Interviewer: The target is a HEPN domain-containing protein from Thermoproteaceae, with this sequence: MDVLKERALQFYEEAKFAVERGFCELALFNAEQTLHLLYKRVGDFPKTHFLRGLADRLVEIYGDRCGLVHLFTKWRYVLALLEYAYISSRYLPFRARRGDCEEALKFAEEALAVFKCLESL

The starting minibinder is: NDPVEDYLDLLKELMGNDPLYDEAAKTVREVKRSKKYDDYIEELAELAQKTYKKYGTVAGYILVNAIRAAMNSEKSFDRFMQALVKRMQ

Designer: However plausible they seem, all structures and binding effects here are computed, not measured.

Interviewer: The binder's loop residue Asn1 hydrogen-bonds to target Asp56. What does serine in its place do?

Designer: Predicted binding is about the same, so the start remains the working design. Serine keeps no steady contact with the target, which suggests that this hydrogen bond is dispensable.

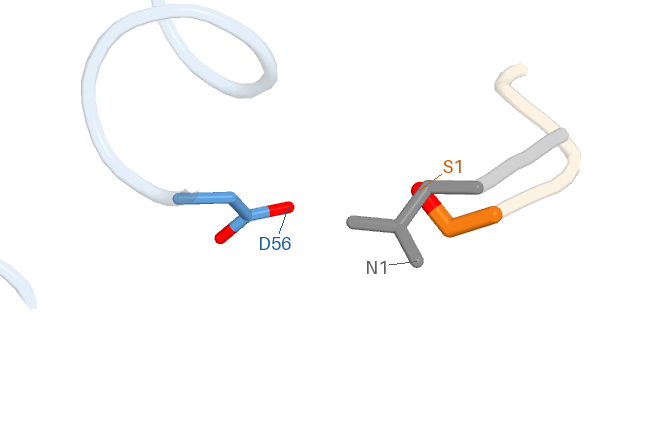
Serine (orange) in place of binder Asn1 (gray), with target Asp56 (blue). The close-ups each come from a single predicted structure, whose polar contacts are dashed; the description keeps to bonds found in a majority of the models.

Interviewer: In binder helix 1, Leu14 rests against target Tyr77. What about tyrosine in its place?

Designer: That is predicted to diminish binding sharply. The mutant cannot be placed reliably on the target, so its contacts are unknown, but the larger ring may not fit beside Tyr77.

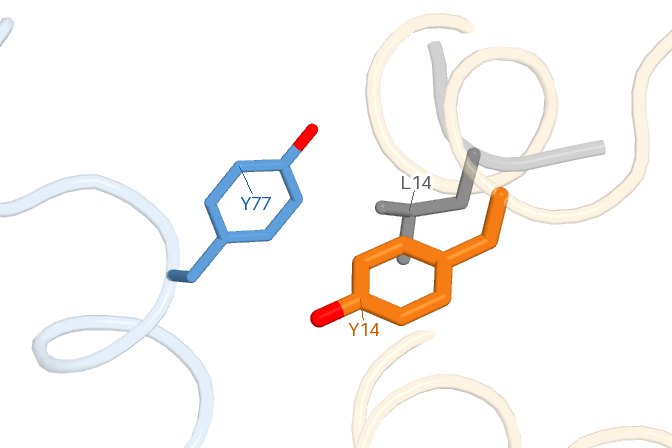
Tyrosine in place of binder Leu14, with target Tyr77.

Interviewer: Asp78, in binder helix 5, forms a salt bridge with target Arg90 and lies against target Tyr91, hydrogen-bonding to it. How does isoleucine fare there?

Designer: The substitution is predicted to diminish binding. Isoleucine only grazes Tyr91 and can make neither polar interaction, which probably accounts for the loss.

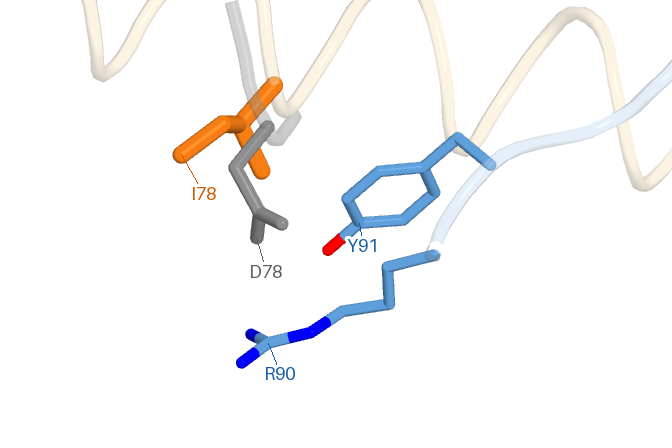
Isoleucine in place of binder Asp78, with target Arg90 and Tyr91.

Interviewer: In binder helix 4, Asn65 hydrogen-bonds to the backbone of target Ala80 and touches target Tyr84. What happens with valine in its place?

Designer: Valine is predicted to boost binding, and this mutant becomes the working design. Val65 sits against target Glu83 and Tyr84. A nonpolar side chain may be easier to bury here than an amide. Elsewhere, binder Asp6 and Tyr7 gain contact with target Arg52, and binder Thr57 with target Arg97, although binder Asp78 loses its salt bridge.

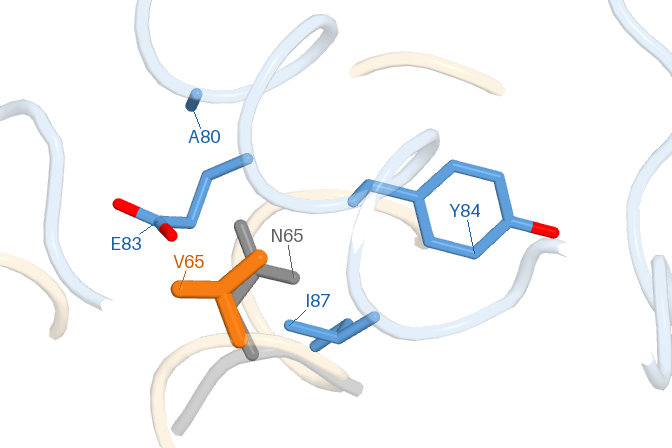
Valine in place of binder Asn65, with target Ala80, Glu83, Tyr84 and Ile87.

Interviewer: On the same helix, Ile62 touches target Tyr77. What about leucine in its place?

Designer: It is predicted to diminish binding. Leucine keeps Tyr77 and adds target Ala80, while binder Tyr61 loses packing against target Asp100 and binder Arg68 leaves target Phe50. The different branching may disturb its neighbours, but the contacts give no clear explanation.

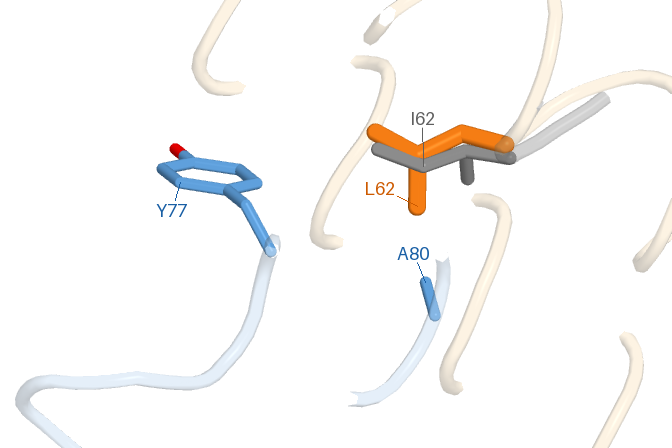
Leucine in place of binder Ile62, with target Tyr77 and Ala80.

Interviewer: Glu13, in binder helix 1, makes a salt bridge with target Arg76 and a hydrogen bond to target Tyr77. Suppose tyrosine takes its place.

Designer: This is predicted to diminish binding greatly, and no trustworthy bound arrangement emerges. Losing the negative charge opposite Arg76 is a likely cause, though the added bulk could also matter.

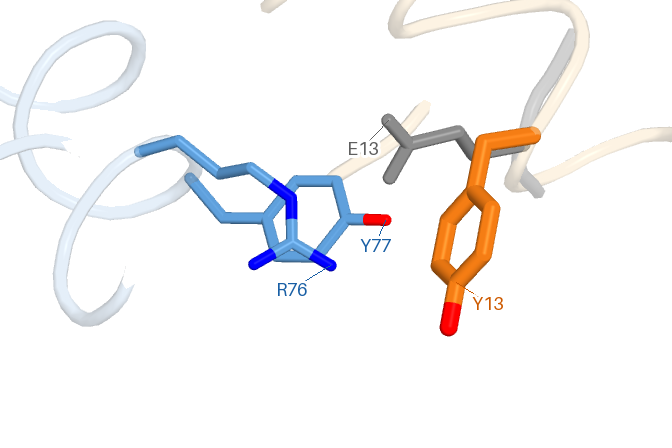
Tyrosine in place of binder Glu13, laid onto the earlier design's pose, with target Arg76 and Tyr77.

Interviewer: And isoleucine in place of Phe77, which meets target Ile87 from binder helix 5?

Designer: That too is predicted to diminish binding severely. Isoleucine loses Ile87 and only brushes target Tyr91, while binder Tyr52 and Tyr61 come away from target Phe94. The ring's reach probably helps seat the binder.

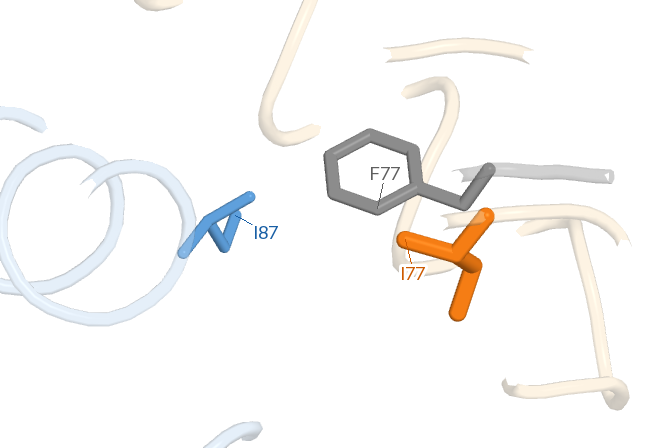
Isoleucine in place of binder Phe77, with target Ile87.

Interviewer: Gly60, in binder helix 4, hardly reaches target Phe94. What does leucine do there?

Designer: Leucine is predicted to diminish binding. It does press against Phe94, but binder Tyr61 loses target Asp100 and binder Thr57 loses target Arg97. The extra bulk may push that target loop out of position.

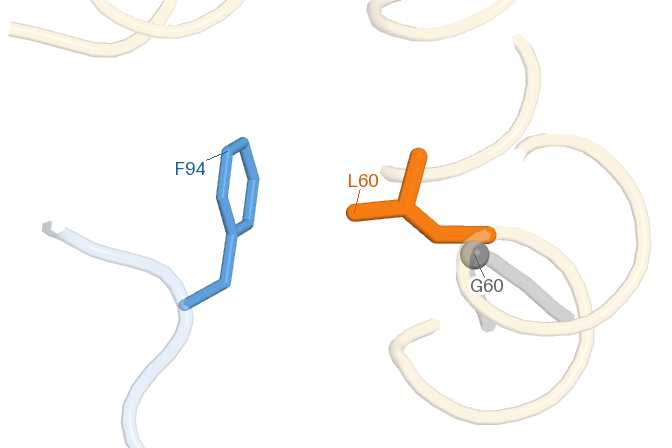
Leucine in place of binder Gly60, with target Phe94.

Interviewer: Tyr52, in binder helix 3, leans on target Phe94. What about glutamine in its place?

Designer: The prediction hardly moves, so the working design keeps tyrosine. Glutamine still lies against Phe94, suggesting that this contact does not need an aromatic ring.

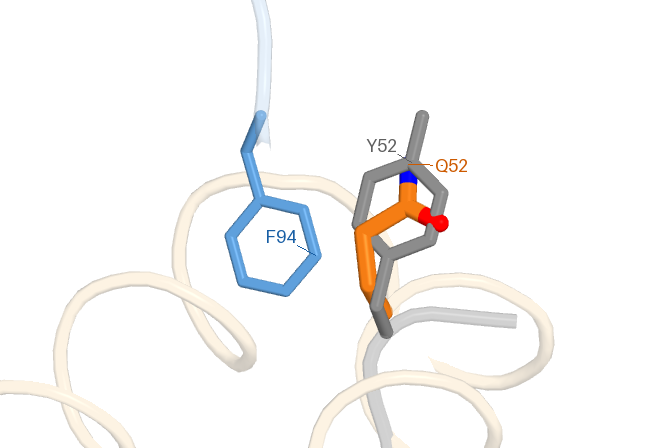
Glutamine in place of binder Tyr52, with target Phe94.

Interviewer: And phenylalanine in place of that same Tyr52, beside target Phe94?

Designer: Removing the hydroxyl is predicted to diminish binding steeply. Phenylalanine leaves Phe94 and only skims target Tyr84, and binder Tyr61 loses its hydrogen bond to target Asp100. Since tyrosine and glutamine both serve, a polar tip may matter, although neither shows a hydrogen bond to the target in this comparison.

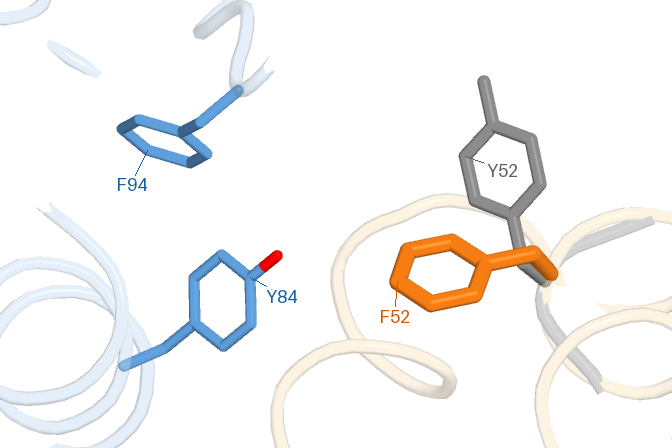
Phenylalanine in place of binder Tyr52, with target Tyr84 and Phe94.

Interviewer: Tyr61, in binder helix 4, contacts target Leu81, Tyr84, Phe94 and Asp100, with a hydrogen bond to Asp100. What happens with alanine in its place?

Designer: Alanine is predicted to boost binding, and it joins Val65 in the working design. It keeps only Leu81 and Tyr84. However, binder Thr57 now hydrogen-bonds to the backbone of target Arg95, binder Val65 reaches target Ile87, and binder Asp78 regains its salt bridge with target Arg90. The smaller side chain may let the surrounding surfaces fit together better.

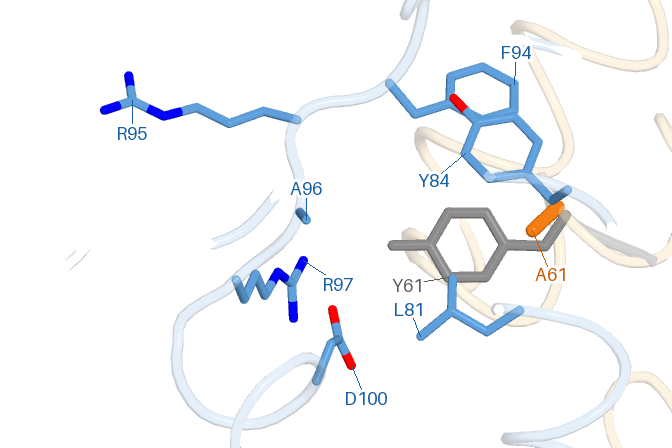
Alanine in place of binder Tyr61, with target Leu81, Tyr84, Phe94, Arg95, Ala96, Arg97 and Asp100.

Interviewer: A turn further along, Val64 nestles against target Tyr84 and Phe94. How does lysine fare in its place?

Designer: It is predicted to diminish binding by a wide margin. Lysine keeps Tyr84 and hydrogen-bonds to it, but loses Phe94, as does binder Tyr52. Binder Thr57 also loses its bond to target Arg95. A long, charged side chain probably suits this aromatic patch poorly.

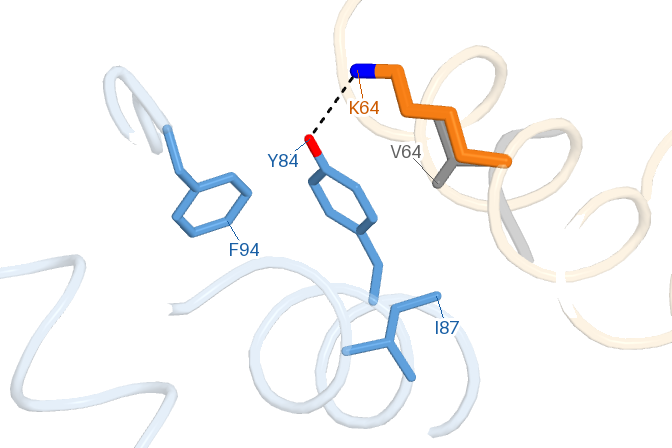
Lysine in place of binder Val64, with target Tyr84, Ile87 and Phe94.

Interviewer: What about lysine in place of Gln82, which touches target Tyr91 from binder helix 5?

Designer: Predicted binding is essentially unchanged, and glutamine stays. Lysine makes only glancing contact with Tyr91, so this position seems to contribute little.

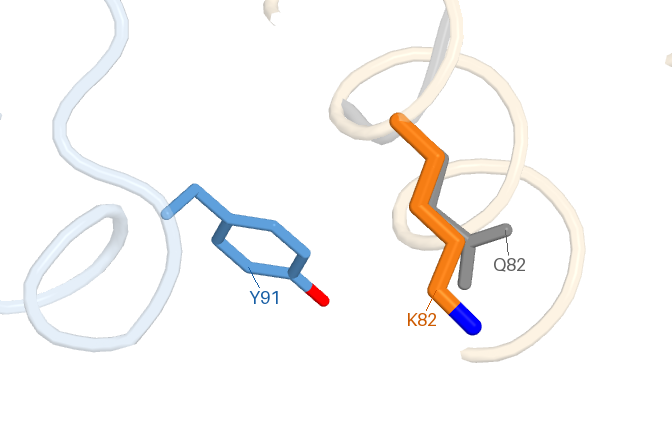
Lysine in place of binder Gln82, with target Tyr91.

Interviewer: Ala48, in binder helix 3, just brushes target Phe94. Suppose valine takes its place.

Designer: No real change in binding is predicted, so alanine stays. Valine likewise only brushes Phe94, while binder Thr57 gains contact with that ring and binder Leu84 loses it. Position 48 may be too peripheral for a little extra bulk to matter.

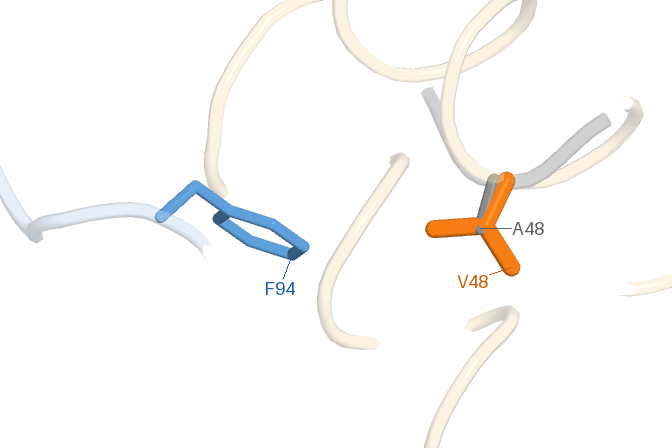
Valine in place of binder Ala48, with target Phe94.

Interviewer: Met88, in binder helix 5, lies across target Pro93 and Phe94. What does glutamine do there?

Designer: Modelled binding holds about level, and methionine is retained. Glutamine keeps both contacts and adds a hydrogen bond to the Pro93 backbone, which perhaps only repays the cost of taking its amide out of water.

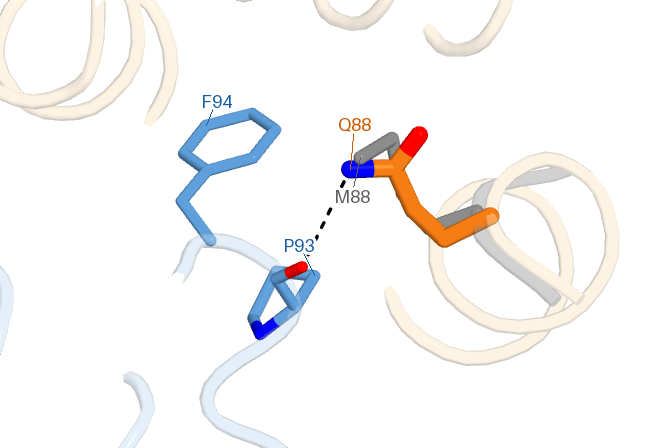
Glutamine in place of binder Met88, with target Pro93 and Phe94.

Interviewer: Binder Val65 now touches target Phe50, Glu83, Tyr84 and Ile87. What about isoleucine in its place?

Designer: The two are predicted to bind about equally, so valine stays. Isoleucine keeps those partners and adds target Ala80, while binder Ala61 loses target Leu81. The site appears to accept either branched, nonpolar side chain.

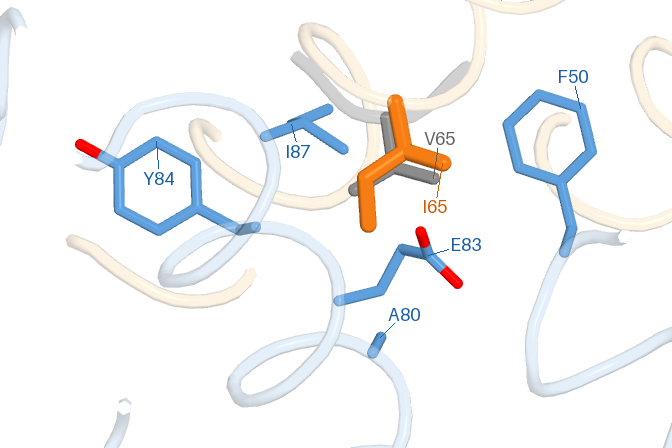
Isoleucine in place of binder Val65, with target Phe50, Ala80, Glu83, Tyr84 and Ile87.

Interviewer: Which design comes out best overall?

Designer: The one with valine in place of Asn65 and alanine in place of Tyr61. Together, these substitutions are predicted to boost binding greatly over the start, and the interface is modelled with confidence.

Its sequence is: NDPVEDYLDLLKELMGNDPLYDEAAKTVREVKRSKKYDDYIEELAELAQKTYKKYGTVAGAILVVAIRAAMNSEKSFDRFMQALVKRMQ

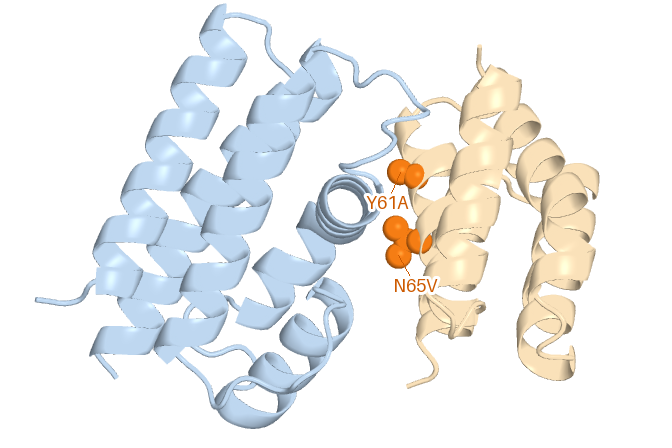
The whole final complex, with the target pale blue, the binder pale orange, and the substituted binder side chains Ala61 and Val65 as orange spheres.

Interviewer: So what does this target want from a binder?

Designer: The predictions favor compact, nonpolar side chains on binder helix 4, around target Tyr84: alanine at 61, valine at 64, and valine or isoleucine at 65. They also prefer glycine at 60 and isoleucine at 62 over leucine at either position.

On one flank, they favor keeping the binder's acidic Glu13 opposite target Arg76 and its aliphatic Leu14 against target Tyr77. On the other, they favor the ring of binder Phe77 on target Ile87, and the acidic binder Asp78 beside target Arg90 and Tyr91. Binder position 52 does best with a polar-tipped side chain that reaches target Phe94, such as tyrosine or glutamine. Binder positions 1, 48, 82 and 88 tolerate the substitutions tried.

The predictions argue most strongly against tyrosine at binder position 13 or 14, phenylalanine at 52, lysine at 64 and isoleucine at 77. They also caution against judging a side chain by its own contacts alone, since alanine at 61 gives up a hydrogen bond and aromatic packing, yet is predicted to boost binding.